Side-chain swaps in a minibinder against an alphaproteobacterial transferase

Target, a transferase from Alphaproteobacteria: MGENSVILEECTVQPYARLGVGTILWSKVHIGHHAQVGDFCFFASFCGIAGNARVGDCTFFGGQSGLVDNLGVGSNCIVGAGTILTENVPDGALAVSRGVRIVPNGARRFARTLLG

Starting binder: MRIYYRLRVRDKDGEVYDLFDEAHDDSGDEELVKRIASLMAEAMRKMLKNNPDIVSLDLEIEPFD

Backbone model:
Amino acid sequence: MGENSVILEECTVQPYARLGVGTILWSKVHIGHHAQVGDFCFFASFCGIAGNARVGDCTFFGGQSGLVDNLGVGSNCIVGAGTILTENVPDGALAVSRGVRIVPNGARRFARTLLG
Amino acid sequence: MRIYYRLRVRDKDGEVYDLFDEAHDDSGDEELVKRIASLMAEAMRKMLKNNPDIVSLDLEIEPFD
Repeated sequence: MGENSVILEECTVQPYARLGVGTILWSKVHIGHHAQVGDFCFFASFCGIAGNARVGDCTFFGGQSGLVDNLGVGSNCIVGAGTILTENVPDGALAVSRGVRIVPNGARRFARTLLG
Repeated sequence: MRIYYRLRVRDKDGEVYDLFDEAHDDSGDEELVKRIASLMAEAMRKMLKNNPDIVSLDLEIEPFD
């Protein structure tokens, strides 16, 4: 555990994970095995950092965001709430989802195709 | 009584992102609240210095009933 870090309730920090100085894990954050998290990071509630993932210094993760295993997020990044990262993110990036894709009547398109 | 925390980010294009917006029950632990505020302020200062795409970071901490 890094010096002067804060870990709120129900967090999991798995074996061989490392957290830097001044890093905050809000409630129910998961830090996977062998993950490397830098200094002065912030992880809002329910964030998930998978195994062997890396996070640089001063990087902020919004609520319910995450990083899949073996990937890295650089320093000074912001990851938007609800964003799941499936690729590496360079230093200084803003990684946000553009929202959801809603296909009105998309389920009915299948039924209409069958009817013809 | 719970403490309400909100972290809001505004980028250079005027887009606003709420990264964190929820209450937490730590009203009886003033040292914890001060420590969180201090750490967040330091991290926010570093972020603004090192990321030119971020115009402002706003941390709100208020009692919440």

All structures and effects on binding below were computed, and none was checked by experiment.

Trial 1 made the swaps L19D, A43E and D53Y. Carrying them, the modeled complex appeared far less stable than that of the parent sequence, the best design so far and at this point the starting binder. L19, on the binder's second strand, had rested against target F60, G62 and I78 and shared a backbone hydrogen bond with G63. Aspartate held none of these. On the binder's helix, E43 kept target F40 but lost F60, Y53 found no lasting partner, and the binder shifted. Two new charges facing a nonpolar surface were a plausible cause.

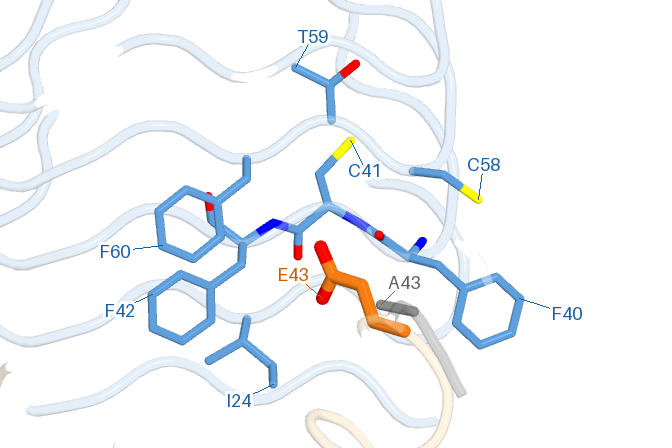
A43E near target F40, F42 and F60, with the old side chain in gray, the new one in orange and target residues in blue. These views use one predicted model apiece and draw its polar contacts as dashes; the description keeps to bonds found in a majority of the models.

Trial 2 combined L19Q, R35L and A43M. The predicted grip on the target loosened greatly. Q19 only grazed target F60, L35 gave up arginine's hydrogen bonds to the backbone of target N4 and S5, and M43 traded target F60 for F42. A polar group at position 19 looked unsuitable even without a charge, though the three effects could not be separated.

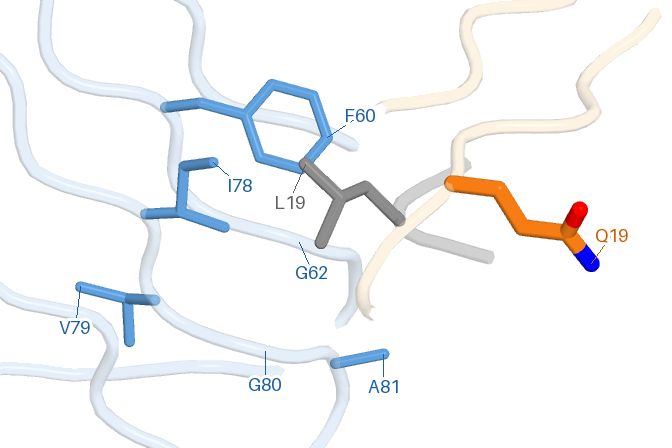
L19Q with target F60, G62 and I78.

Trial 3 evaluated Y5F, on the first strand. This binder was predicted to bind more weakly than the parent sequence. Either ring met target W26, so the local contact did not explain the cost of removing the hydroxyl. Elsewhere, binder H24 lost its hydrogen bond to target E9.

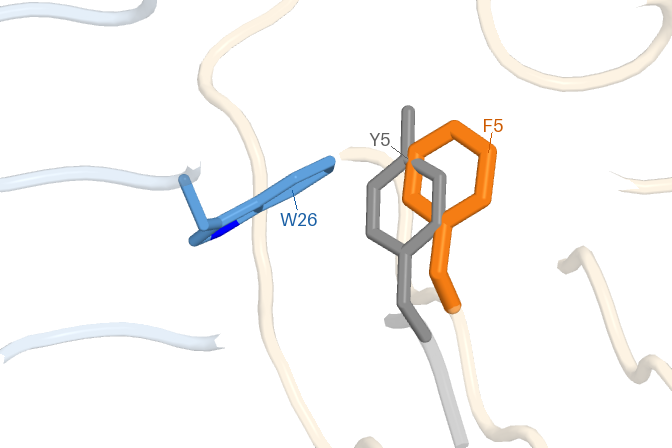
Y5F beside target W26.

In trial 4, under I54L, predicted binding was impaired. Isoleucine in this binder loop had leaned on target I78, which leucine scarcely reached. Moving the branch one carbon outward apparently spoiled the fit, although the side chain stayed equally large and nonpolar.

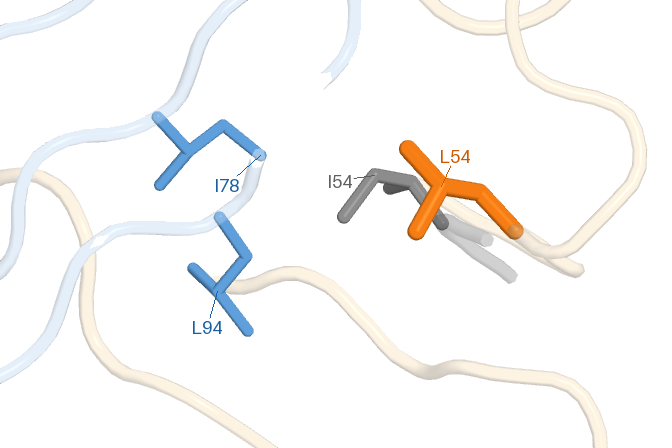
I54L with target I78 and L94.

Trial 5 brought together D18N, H24Y and L32M, a set predicted to reduce affinity sharply. Binder H24 had touched target L8, E9 and W26 and hydrogen-bonded to E9, whereas tyrosine retained only L8. M32 moved from target L8 to V6, and N18 lost a marginal contact with target A81. Losing histidine's polar pairing may have contributed.

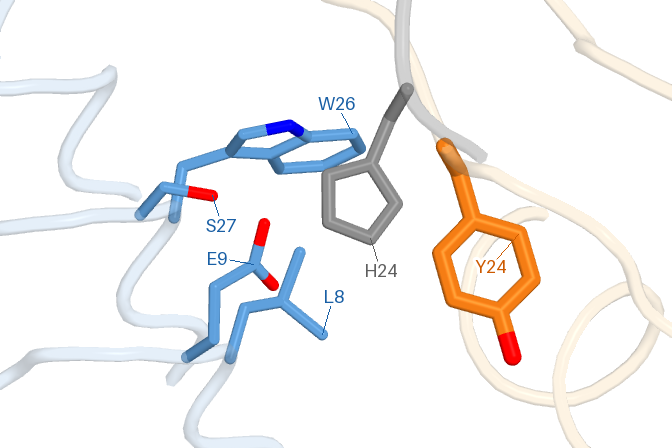
H24Y among target L8, E9 and W26.

In trial 6, the M40F variant showed essentially unchanged predicted binding. Phenylalanine on the helix covered the same target residues as methionine, I24 and F42. The site seemed to accept either nonpolar side chain, and the parent sequence was retained.

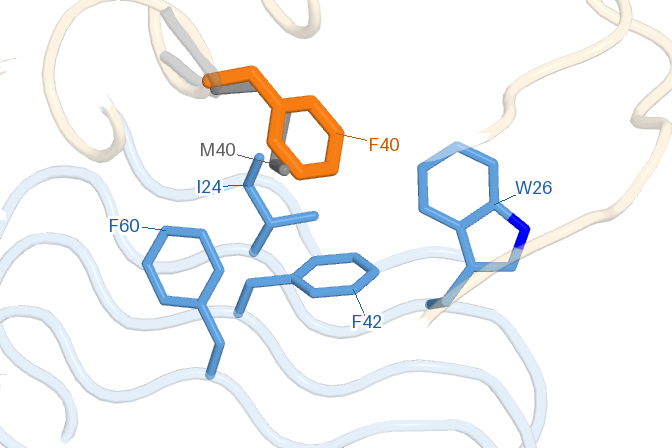
M40F facing target I24 and F42.

Trial 7 tested Y17S. With this swap, the modeled complex appeared much less stable than the parent's. The tyrosine had reached from the second strand to target V96, while serine made no persistent contact. Nearby, binder L19 lost its contact with target G62 and its backbone bond to G63, suggesting that the large ring helped seat this stretch of strand.

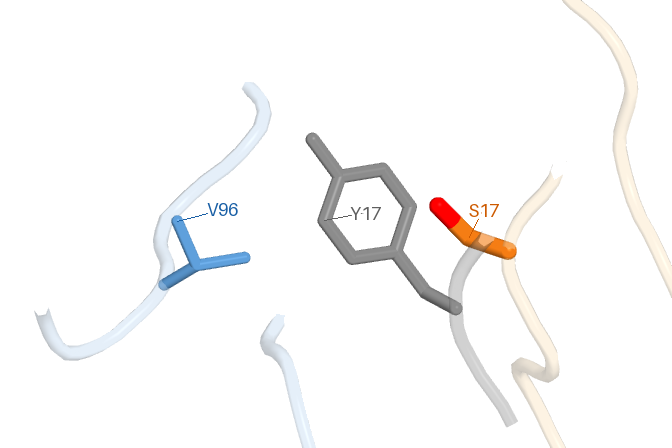
Y17S opposite target V96.

In trial 8, the L19S variant's computed hold on the target slackened greatly. Serine kept none of leucine's contacts with target F60, G62, G63 and I78. This lone swap supported the suspicion from the first two trials that the patch needed nonpolar bulk at position 19.

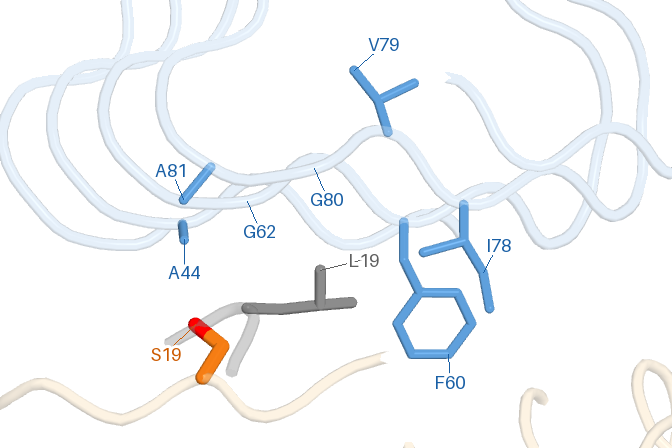
L19S with target F60, G62 and I78.

Trial 9 evaluated R35T, and this binder was expected to bind about as strongly as the parent sequence. Threonine only brushed target V6 and dropped arginine's hydrogen bonds to the backbone of target N4 and S5. Those bonds evidently added little, perhaps because water could serve the same groups. The swap was not kept.

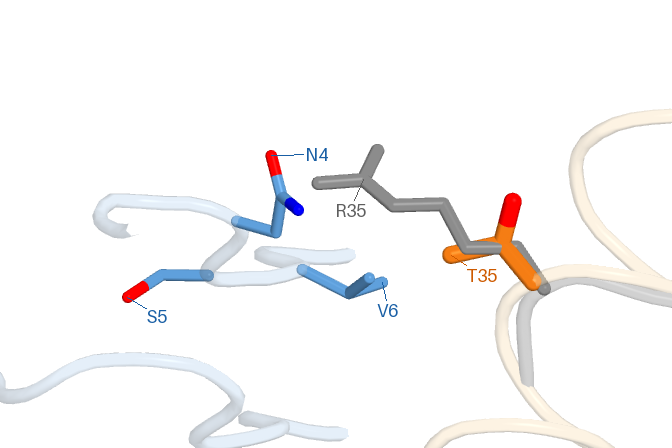
R35T beside target N4, S5 and V6.

Under M47I, in trial 10, predicted binding improved. Both helix side chains touched target C58, F60, N76 and I78, so the partners alone did not account for the gain. The stiffer, branched isoleucine may have occupied the site with less loss of freedom. Binder L39 also picked up target F40, and binder M40 exchanged target I24 for F60. This variant became the parent sequence.

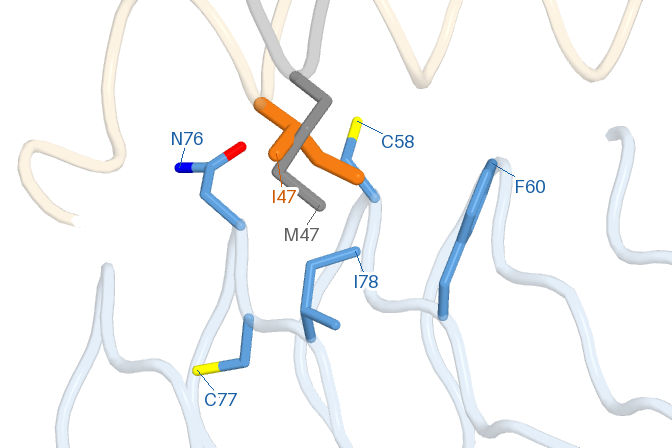
M47I against target C58, F60, N76 and I78.

Trial 11 added Y5F, L19F and M40F to the new parent, and the combination was predicted to be roughly neutral for affinity. F5 extended beyond target W26 to F42, A44 and F60. F19 kept leucine's side-chain partners, which now included target G80, and added A81, but lost the backbone bond to G63. Position 40 kept its contacts. Meanwhile, binder F20 left target F42 and A44, so gains and losses may have canceled. The swaps were set aside.

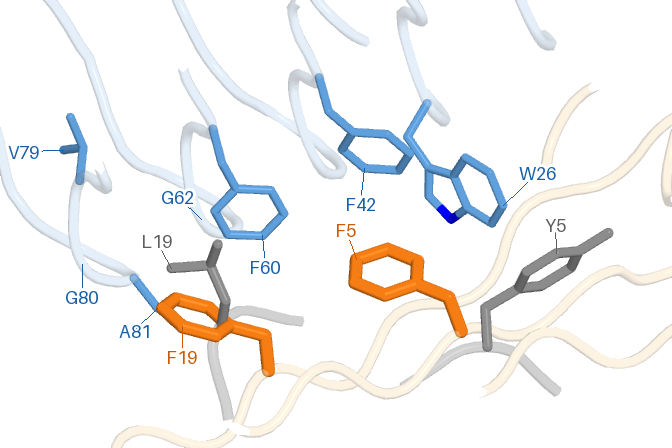
L19F and Y5F with target W26, F42, F60, G62, G80 and A81.

In trial 12, the variant with L19F, H24V and I47M showed far poorer predicted binding. F19 missed target F60 this time. V24 lost target L8 and W26 and held E9 only through a backbone hydrogen bond, while the restored M47 did not reach target C58. Undoing the earlier gain and removing the histidine were both likely contributors.

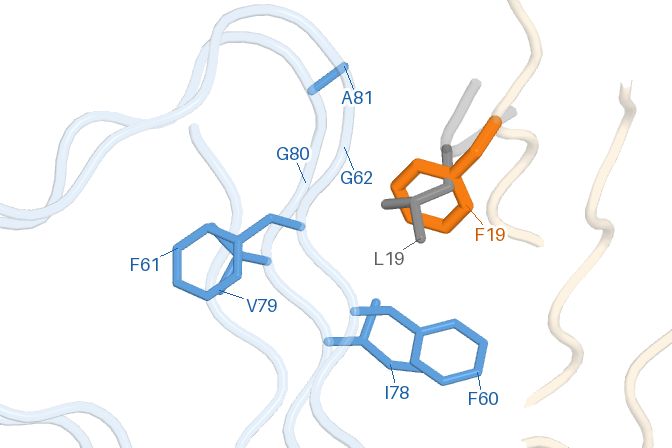
L19F with target F60, G62, I78 and G80.

Trial 13 introduced I36W. Carrying it, the complex appeared far less stable in the model, and no reliable binding arrangement emerged. Isoleucine had sat on the helix against target V6 and W26. The much larger indole probably had too little room there, though the uncertain structure could not confirm this.

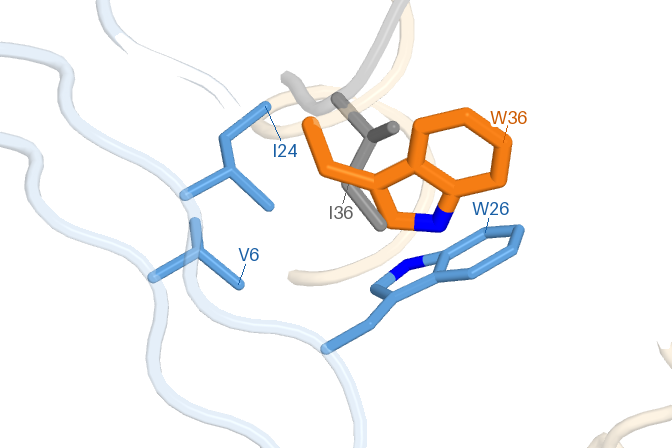
I36W near target V6, I24 and W26.

Trial 14 joined Y17I, E22D and D53Y. The predicted grip weakened markedly. I17 lost target V96 and barely skimmed L94, and the shorter D22 kept the hydrogen bond to target S45 but not the contact with W26. Y53 gave up aspartate's contact with target L94. As in trial 7, binder L19 came away from target G62 and G63, hinting that nonpolar character alone could not replace the tyrosine.

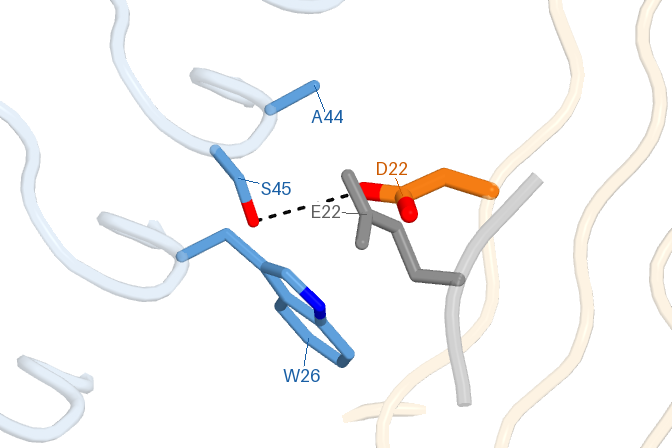
E22D with target W26, A44 and S45.

Trial 15 evaluated Y17L, E22D and N51H. This binder was predicted to bind far more weakly than the parent sequence and could not be placed on the target with confidence. In the parent, the loop residue N51 had hydrogen-bonded to the backbone of target N76, G92 and A93, a role suited to a small amide. Histidine may have disrupted this, but the two other swaps left the cause open.

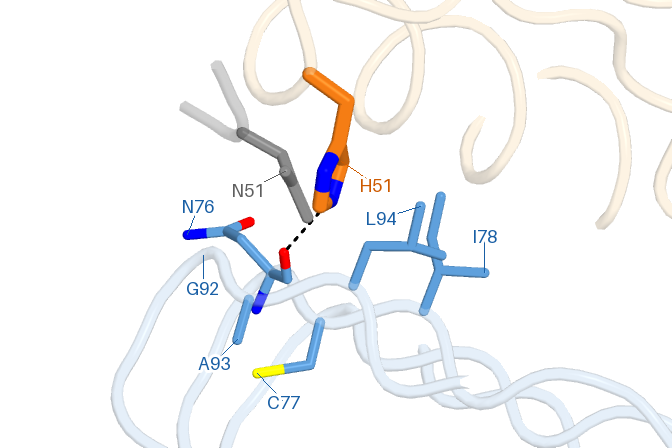
N51H near target N76, G92 and A93.

In trial 16, with L19V, F20L and L39W, computed binding was impaired. V19 preserved the backbone bond to target G63 and the contact with G62, yet lost F60, I78 and G80. L20 kept target F42 but not A44. W39 added target N4, S5 and V6 to leucine's G22, I24 and F40. That wider reach apparently could not make up for two smaller side chains on the strand.

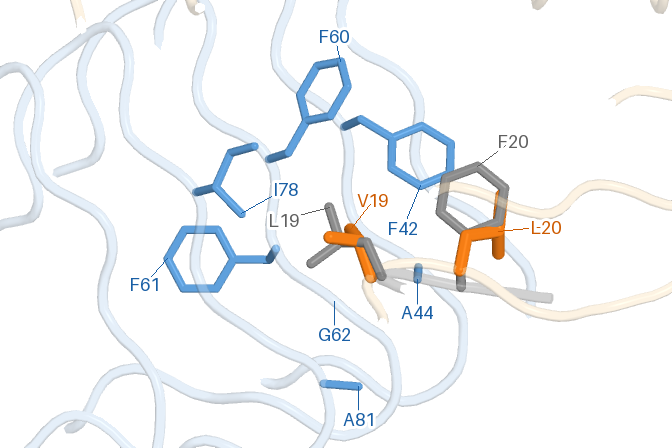
L19V and F20L with target F42, A44, F60, G62 and I78.

Trial 17 made the single swap H24N, which was predicted to lower affinity. Asparagine retained a backbone hydrogen bond with target E9 but lost L8 and W26, and binder L19 slipped off target G62, G63 and I78. Histidine seemed useful for offering both a polar group and a compact ring.

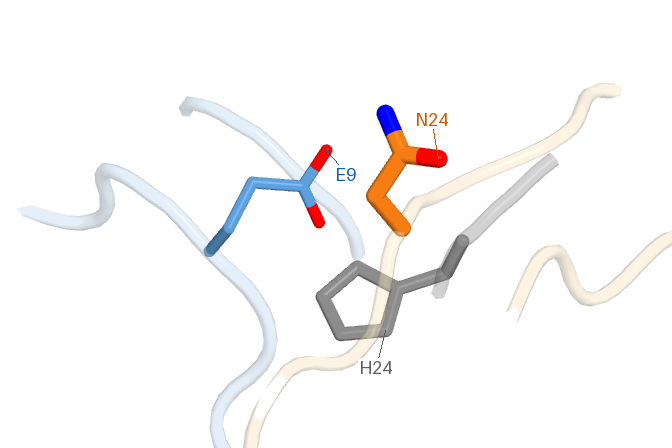
H24N beside target E9, with the old binder laid onto the new pose.

In trial 18, the E42D variant showed about the same predicted binding as the parent sequence. The shorter acid no longer reached target F40, suggesting that glutamate's contact with that ring had been worth little. E42 was retained.

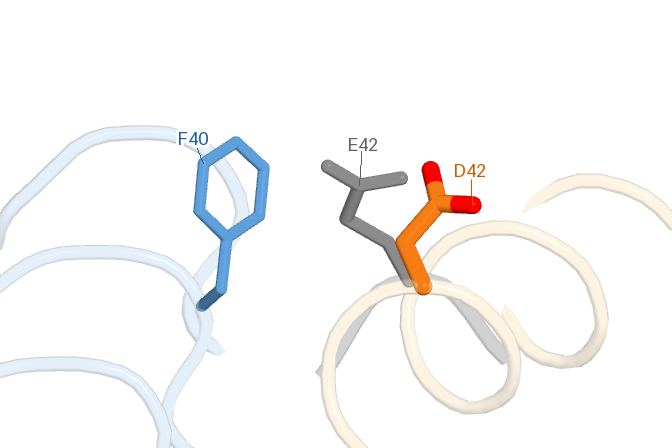
E42D near target F40.

Trial 19 combined L19F, L39F and E42I. With these swaps, the modeled complex appeared more stable than the parent's. F19 covered target F60, G62, I78, G80 and A81, without the backbone bond to G63. F39 added target N4 and V6 to leucine's partners, and I42 offered target F40 a nonpolar neighbor in place of an acid. On the first strand, binder I3 gained target W26 and Y5 gained F42 and F60, while binder F20 withdrew from target F42 and A44. Broader nonpolar coverage plausibly helped, but no swap could be credited alone. All three were kept.

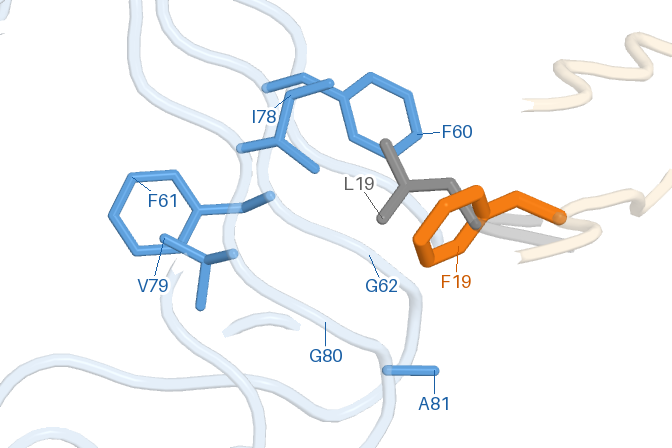
L19F over target F60, G62, I78, G80 and A81.

This last variant was the best overall. With L19F, L39F, E42I and M47I, it had a confidently modeled interface and far better predicted binding than the starting binder.

Final binder: MRIYYRLRVRDKDGEVYDFFDEAHDDSGDEELVKRIASFMAIAMRKILKNNPDIVSLDLEIEPFD

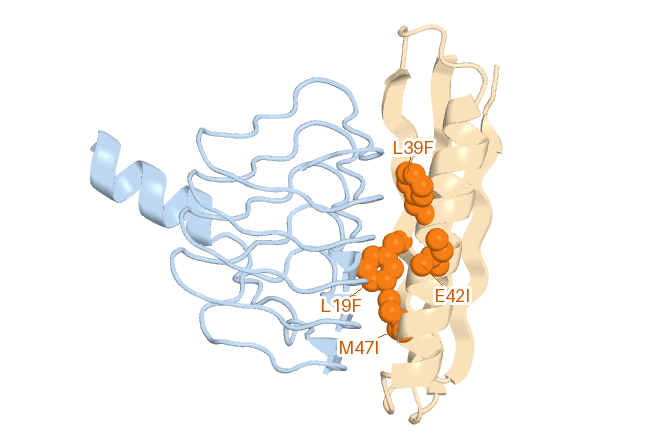
The final complex, with the target in pale blue, the binder in pale orange and the side chains changed from the start as orange spheres.

The predictions favored a binder that covered the target's nonpolar face, around W26, F40, F42, F60 and I78, with well-fitted side chains. Binder position 19 needed leucine or, with suitable accompanying swaps, phenylalanine, and variants with a polar or smaller residue there fared worse. On the helix, isoleucine was favored at 47, F39 and I42 were favored as a set with F19, and position 40 accepted methionine or phenylalanine. Y17 by target V96, H24 by target E9 and I54 by target I78 were best left in place, as was Y5 when changed alone and, on weaker evidence, N51. The hydrogen bonds of binder R35 appeared dispensable. The predictions argued against tryptophan at 36, against shrinking Y17, and against polar or charged groups facing the patch around target F60 and I78.